# An antibody Fv against SsrA-binding protein

The target was SsrA-binding protein from a candidate-phylum bacterium, a member of the family that works with tmRNA to rescue stalled ribosomes. Its site combined a set of strands with a neighbouring helix ending in acidic residues.

Target sequence: MKKLVNKNRRAFYDYEIGDRYEAGMSLFGSEIKSIREGRVTLRGSFISIQGGEAFWKSGLIQPWEHMKQGTGHEDRRDRKLLLHKKELKKIIKAMDERGATIVPLALVLVRGRAKLQIAIAKGKKQYDKRHDLKEKDVKRRELAGSIRL

Starting Fv: VH: QVQLVQSGAEVKKPGASVKVSCKASGYTFTDHLYSWVRQAPGQGIEWMGWIYPRDGQLNYAQKVQGRVTMTTDRSTSTAYMDLRSLRSDDTAVYYCARGGSSTNLLQALLGAMDVWGQGTTVTVSS VL: DVVMTQSPLSLPVTLGQPASISCRSSQSLKKKYRNKKLNWFQQRPGQSPRRLIYKLSNRSSGVPDRFSGSGSGTDFTLKISRVEAEDVGFYYCMQLRLLLFTFGGGTKVEIK

In silico complex, binder last:
Amino acid sequence: MKKLVNKNRRAFYDYEIGDRYEAGMSLFGSEIKSIREGRVTLRGSFISIQGGEAFWKSGLIQPWEHMKQGTGHEDRRDRKLLLHKKELKKIIKAMDERGATIVPLALVLVRGRAKLQIAIAKGKKQYDKRHDLKEKDVKRRELAGSIRL
Amino acid sequence: QVQLVQSGAEVKKPGASVKVSCKASGYTFTDHLYSWVRQAPGQGIEWMGWIYPRDGQLNYAQKVQGRVTMTTDRSTSTAYMDLRSLRSDDTAVYYCARGGSSTNLLQALLGAMDVWGQGTTVTVSS
Amino acid sequence: DVVMTQSPLSLPVTLGQPASISCRSSQSLKKKYRNKKLNWFQQRPGQSPRRLIYKLSNRSSGVPDRFSGSGSGTDFTLKISRVEAEDVGFYYCMQLRLLLFTFGGGTKVEIK
């Protein structure tokens, strides 16, 4: 039931991915329209915790081309994430106890609603990154023969 | 030679905004967490927020949430604190402070506020 | 929300004698961490604050060894083994918890 709109492939290279969450977002109508057209970029964006709430920062949702002048949205505005209180507690606890970071993994449509998939993650050491590059090269070749998405 | 130099004293009217700058020198700006605190006359220290430019994380104290914006400018090695909708009880000395170098947010927070700016007096009066 | 309560509020001391300042956190310390989340700060009259102790017991650079920090659970202590004239001023504890800093109300140290 989920349609992939955009995947943050860089995150899987840069981070060891832990527990994952799927967050709703507070969006404008123009943003939802642009998401359905696939006009989204996750790369270079991040998750910030501010006052016990989670925000998707620097995520790009391109302007909707059919909007009246002056009625669209800012393309990289902060977007509040809608998570259960218990999920927010787990995320904040991971950051507080283990120094974890929170990374966006993918933007999906679930029954027409936009959801951001995020994860608790840990940065990889340079040595680990070199090993992951080799594995991704192998996996990329394997996926070329078996892609289902 | 590690140093944080803040902008000068400000006198503001209620409802105005103030933007305090904190210019860093003697080190690599982006590897450090920057904190802002304030101290009202005759009062203790109150934390306002922190910003960690390396990965864009920040947090604000609940009391100032919605009125404060903390930013950094890497090209000028400067941290900023912008406080809006000023009230008379915002009268205080505002300090910036920097922690030790770290690539890990938790370690940056644990080592916060090692080097301090000189303070910026902000007076809010009618 | 964490509340940090310091005692005493005012501490008159005699030069050369020990002094002890307490800080109590309102939050339970159910979890055991290697990363200890309490710092101590000094503010001499007319000066910016100065960090004395971080991570519970580590002295910052240039801090004399007469200062030491300890504690566990909700109870933390800053000790000055022999008070000197330059130790006059305010002392603050600060706890990191849930990505937030909270300062105690402060303790004034003054010479009798």

Binder residues are marked HC or LC for the heavy or light chain, and unmarked residues belong to the target. Numbering is sequential along each chain. All structures and binding outcomes here were computed, and none was measured.

In the starting model, CDR-H2 lay against the strands, where HC Gln57 and HC Asn59 hydrogen-bonded to the backbones of Ile47 and Gly51, respectively. CDR-L1, CDR-L3 and HC Leu106 gathered around Asp96 on the helix. This design was the first baseline, the best design so far, on which each variant was built and against which it was judged.

## The helix at Asp96 and the strand at Ile47

Under HC N104H and LC L99M, predicted affinity fell sharply. In CDR-L3, LC Leu99 had nestled against Ile92, Met95 and Asp96, hydrogen-bonding to Asp96 through its backbone. The variant adopted a different pose, in which methionine retained only Met95, and HC His104 in CDR-H3 lost the asparagine's faint contact with Gly99. Branched leucine may have fitted the helix better, but neither substitution was tested alone.

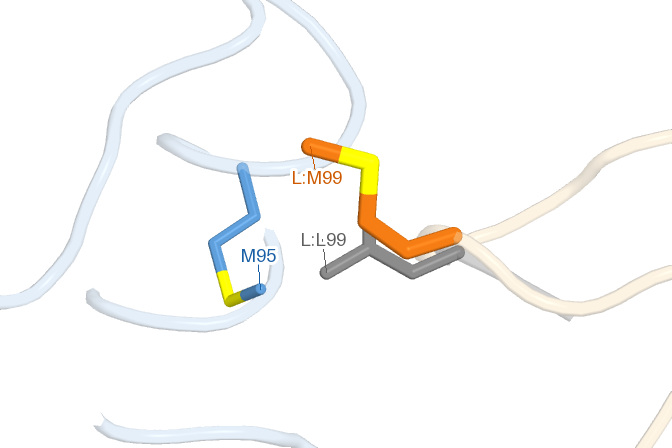
LC L99M beside Met95, with the old binder laid onto the new pose, the old side chain gray, the new one orange and target residues blue. Throughout, dashed lines are the polar contacts of just the one model drawn; the text goes by what most predictions agree on, which may be fewer bonds.

The next variant carried HC Q57W and LC K37Y, and was predicted to bind far more weakly than the baseline. It yielded no reliable pose, so its contacts could not be read. HC Gln57 had bonded to Ile47, while LC Lys37 in CDR-L1 had held Asp96 by a salt bridge and a hydrogen bond to its backbone. Tyrosine lacks that charge and tryptophan is much bulkier than glutamine, so either could have been responsible.

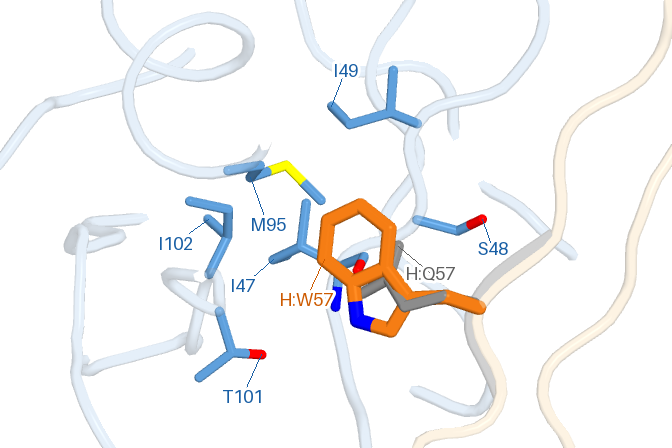
HC Q57W laid onto the earlier pose, with Ile47, Ser48, Ile49 and Met95.

With HC D55N, HC Q107S, LC K37R and LC L98G, the Fv was expected to associate more readily, and it became the baseline. LC Arg37 preserved the lysine's bonds and also rested against Asp96, plausibly because its broad guanidinium suited the carboxylate. LC Gly98 gave up the leucine's packing on Ile92 and Asp96 but kept its backbone bond to Asp96. As the pose shifted, LC Leu99 lost Ile92 and its own bond to Asp96. HC position 55 still only grazed Phe46, and HC position 107 still had no lasting contact. No single substitution could be credited.

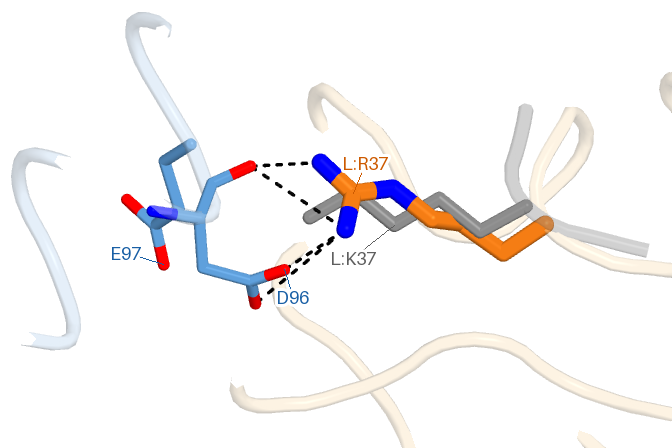
LC K37R beside Asp96 and Glu97.

Under HC Q57K and HC L105R, computed affinity dropped steeply, and no dependable pose emerged. HC Gln57 had lain against Phe46 and Ser48 while bonding to Ile47, whereas HC Leu105 in CDR-H3 had no regular partner. Putting a charge in place of a snugly held amide was a plausible cause, though the arginine could have contributed.

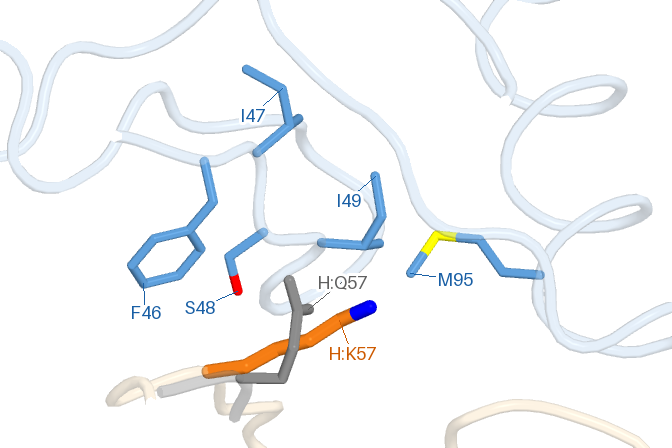
HC Q57K laid onto the earlier pose, with Phe46, Ile47, Ser48, Ile49 and Met95.

A variant combining HC Q57V, HC L58F, LC Y33F and LC L96F was predicted to bind much more weakly, and could not be placed with confidence. In the baseline, HC Leu58 had leaned on Gln50 and bonded through its backbone to Ser48, LC Tyr33 had brushed Glu97, and LC Leu96 had held no stable contact. Valine cannot reproduce a glutamine's side-chain hydrogen bond, which again cast suspicion on HC position 57 without isolating it.

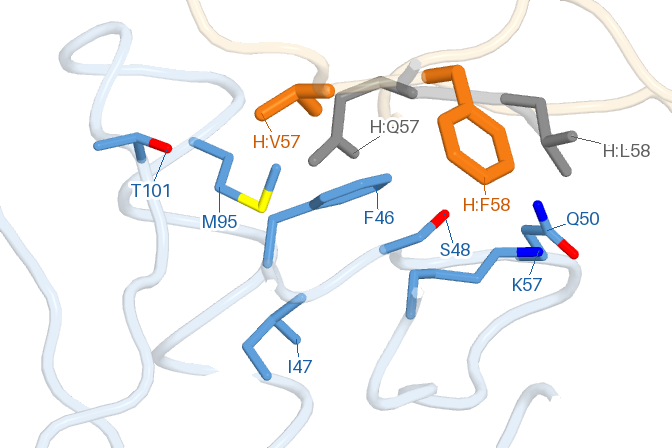
HC L58F and HC Q57V with Phe46, Ile47, Ser48, Gln50 and Lys57.

## The turn at Gly51

The HC N59S variant was expected to associate far less readily than the baseline. Asparagine had bonded to the Gly51 backbone, while serine merely skimmed Ile49, probably being too short to span the gap. LC Leu99 regained Ile92, which did not compensate.

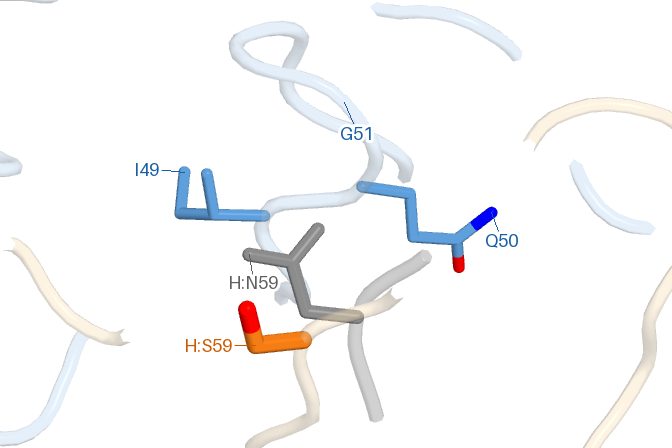
HC N59S beside Ile49, Gln50 and Gly51.

Under HC N59Y and LC Y33R, predicted affinity fell a long way. The tyrosine lay against Ile49 and Gly51 and bonded to the Gly52 backbone instead, while LC Arg33 lost the slight contact with Glu97. In the shifted pose, Asp96 gained a salt bridge from LC Lys31 and a backbone bond from LC Leu99, but HC Gln57 left Ser48. The new contacts apparently could not replace the original fit of CDR-H2.

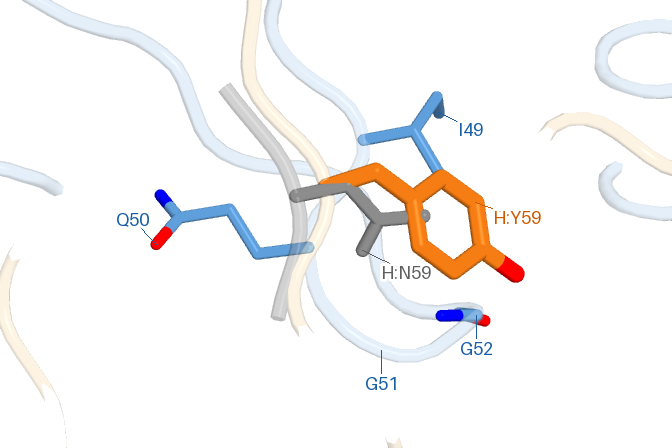
HC N59Y beside Ile49, Gln50, Gly51 and Gly52.

## CDR-H3 and CDR-L3

HC D114A was evaluated alone, was predicted to bind more strongly, and became the baseline. Neither side chain, at the base of CDR-H3, steadily touched the target, although LC Lys30 gained a salt bridge to Glu97. The effect was presumably indirect, through loop shape or overall charge.

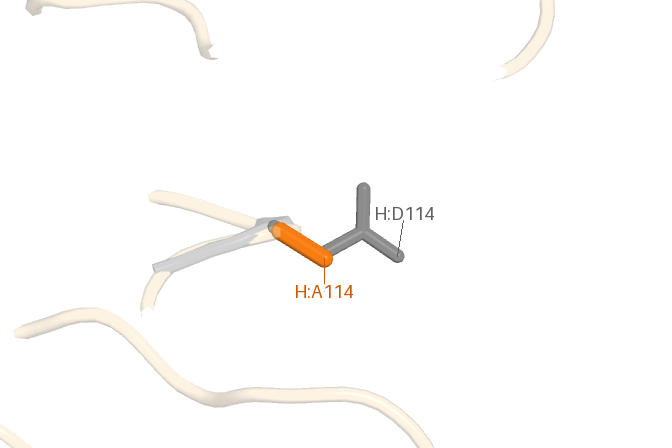
HC D114A, with the old binder laid onto the new pose and no target residue near enough to draw.

The variant with HC G100N, HC S101F, LC R97F and LC G98P was modelled as associating much less readily. LC Pro98 sat against Asp96 but lost the glycine's backbone bond, a likely cost of proline having no amide hydrogen. HC Phe101 reached Lys134, HC Asn100 found no partner, and LC position 97 still only grazed Asp96. The pose moved, bringing HC Tyr60 onto Gln50 and LC Leu99 onto Ile92 but breaking the bond from HC Leu58 to Ser48. Proline's share of the loss remained uncertain.

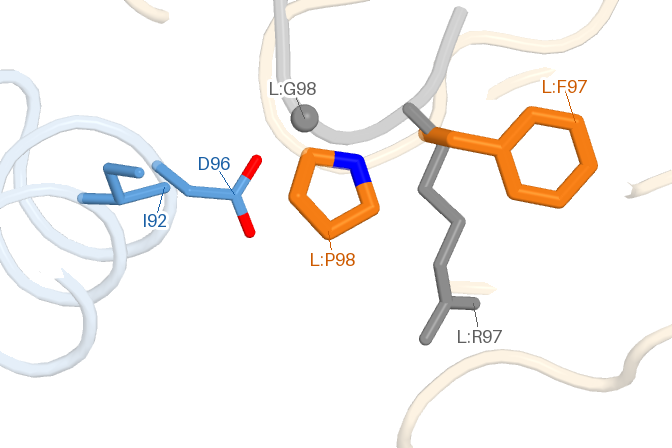
LC G98P and LC R97F beside Ile92 and Asp96.

## Around Gln50 and along the rim

Under HC L58V, predicted affinity hardly moved, and the baseline was kept. Valine preserved both the backbone bond to Ser48 and the packing against Gln50, suggesting that a smaller aliphatic group sufficed. A shift in pose added a backbone bond between HC Tyr60 and Gly51 without evident benefit.

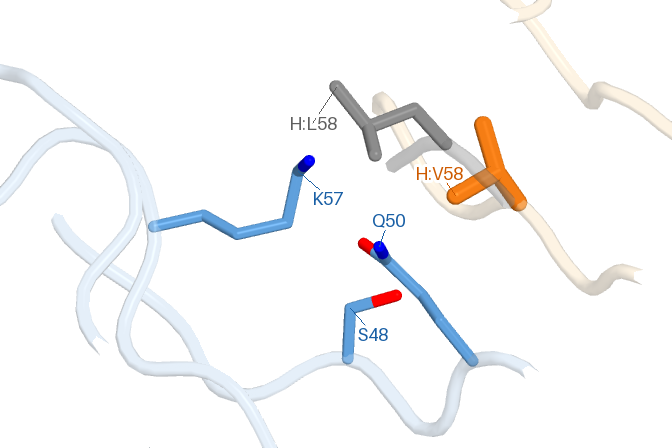
HC L58V beside Ser48, Gln50 and Lys57.

HC T103Y was predicted to bind about as strongly as the baseline and was not retained. Although the pose shifted, neither residue at this CDR-H3 position engaged the target consistently, which probably explained the tolerance for a large ring.

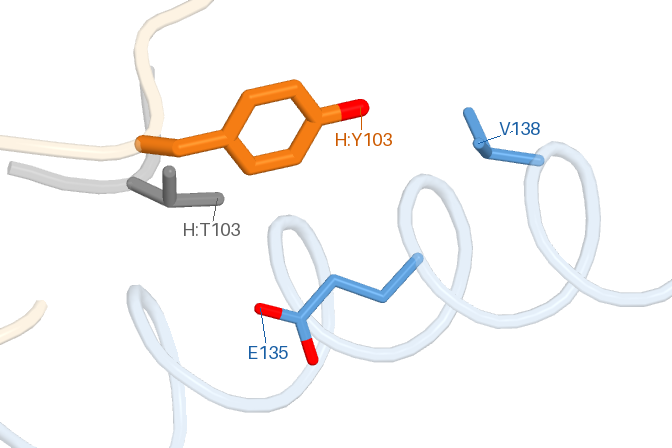
HC T103Y with Glu135 and Val138.

The HC N59L variant was expected to associate far less readily. Leucine, close to asparagine in size but nonpolar, lost the Gly51 bond and only brushed Ile49 and Gln50. The shifted pose also lost the bond from HC Leu58 to Ser48, although HC Tyr60 met Gln50 and LC Lys32 paired with Glu97. Together with the serine result, this suggested that both the amide's reach and its polarity mattered.

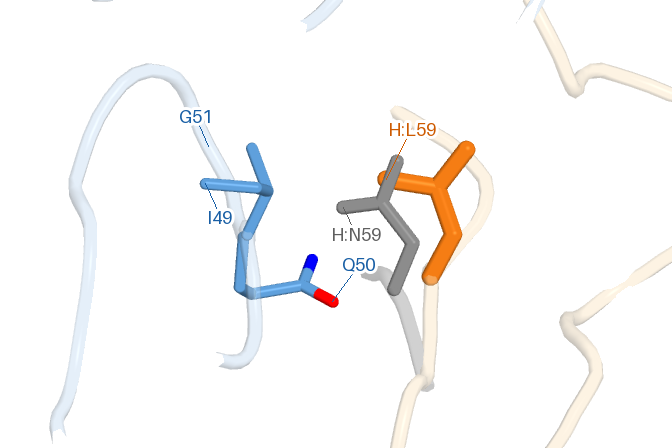
HC N59L beside Ile49, Gln50 and Gly51.

Under LC K36M and LC K55T, computed affinity stayed about level, and the baseline stood. Neither lysine, in CDR-L1 and CDR-L2 respectively, had held a steady contact. Methionine added none, and threonine just reached Leu143. As the pose shifted, HC Tyr60 bonded to Gly51 and LC Leu99 met Ile49, while LC Lys30 and LC Tyr33 let go of Glu97. These changes may have cancelled out.

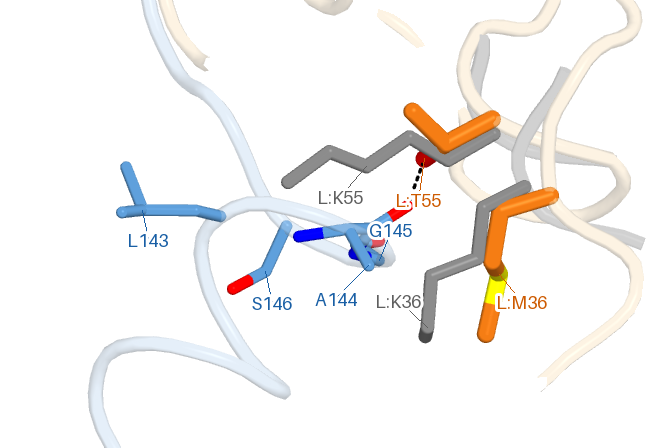
LC K55T and LC K36M with Leu143 through Ser146, the old binder laid onto the new pose.

## The helix end at Gly99

A variant with HC G100R and HC L105F was predicted to bind more strongly and became the baseline. HC Phe105 lightly touched Met95 and Gly99, where leucine had made no lasting contact. HC Arg100, like the glycine, had no steady partner, and HC Leu58 lost its bond to Ser48. These contacts did not explain the gain, though the larger residues may have steadied CDR-H3.

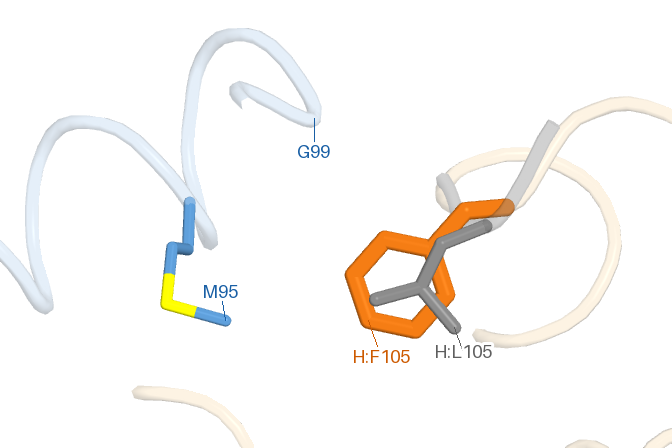
HC L105F beside Met95 and Gly99.

With HC T103D, HC L106I, HC S107D and LC R97Y, the Fv was expected to associate about as readily as the baseline, which was kept. HC Ile106 settled against Asp96, whereas leucine had skimmed Met95 through Gly99. The new aspartates found no partners, and LC Tyr97 grazed Asp96 as arginine had. The shifted pose drew LC Lys30 away from both the repulsive Lys93 and the attractive Glu97, perhaps an even trade.

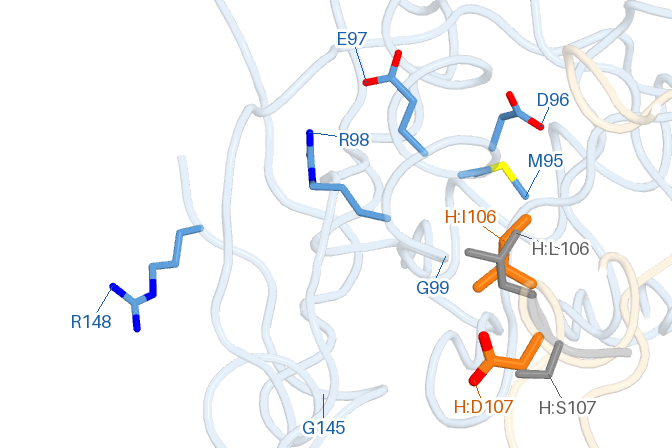
HC L106I and HC S107D with Met95 through Gly99, Gly145 and Arg148.

## The whole interface

The best design carried HC D55N, G100R, L105F, Q107S and D114A with LC K37R and L98G. It was predicted to bind far better than the starting Fv, through a confidently modelled interface.

Final Fv: VH: QVQLVQSGAEVKKPGASVKVSCKASGYTFTDHLYSWVRQAPGQGIEWMGWIYPRNGQLNYAQKVQGRVTMTTDRSTSTAYMDLRSLRSDDTAVYYCARGRSSTNFLSALLGAMAVWGQGTTVTVSS VL: DVVMTQSPLSLPVTLGQPASISCRSSQSLKKKYRNKRLNWFQQRPGQSPRRLIYKLSNRSSGVPDRFSGSGSGTDFTLKISRVEAEDVGFYYCMQLRGLLFTFGGGTKVEIK

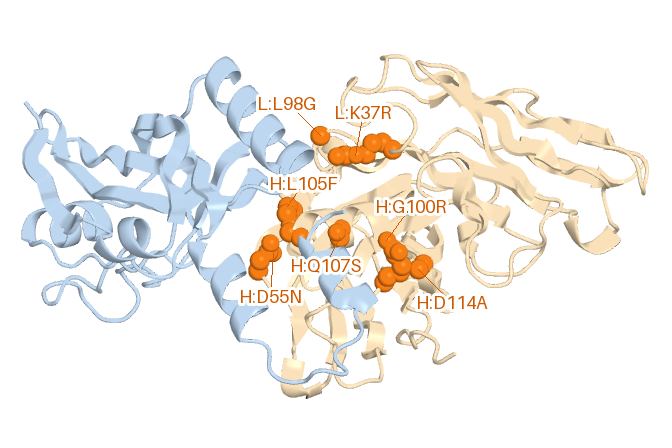
The final complex, with the target pale blue, the binder pale orange and side chains that differ from the start as orange spheres.

Along the strands, the predictions favored amides that bonded to the target's backbone: HC Asn59 to Gly51, the best-supported preference, and HC Gln57 to Ile47, which was only ever replaced alongside other residues. Between them, HC position 58 accepted leucine or valine against Gln50. Framework residues HC Tyr60 and HC Gln65 added bonds to the backbones of Gly51 and Gln50.

On the helix, where the evidence came from combined substitutions, the predictions favored a positive side chain at LC position 37 for Asp96, an available backbone amide at LC position 98, and leucine at LC position 99 against Ile92 and Met95. LC Lys30 and LC Tyr33 engaged Glu97. The changes to avoid were replacing either CDR-H2 amide and, less certainly, removing the charge facing Asp96 or putting proline at LC position 98. The CDR-H3 positions with little direct contact offered the most room for variation.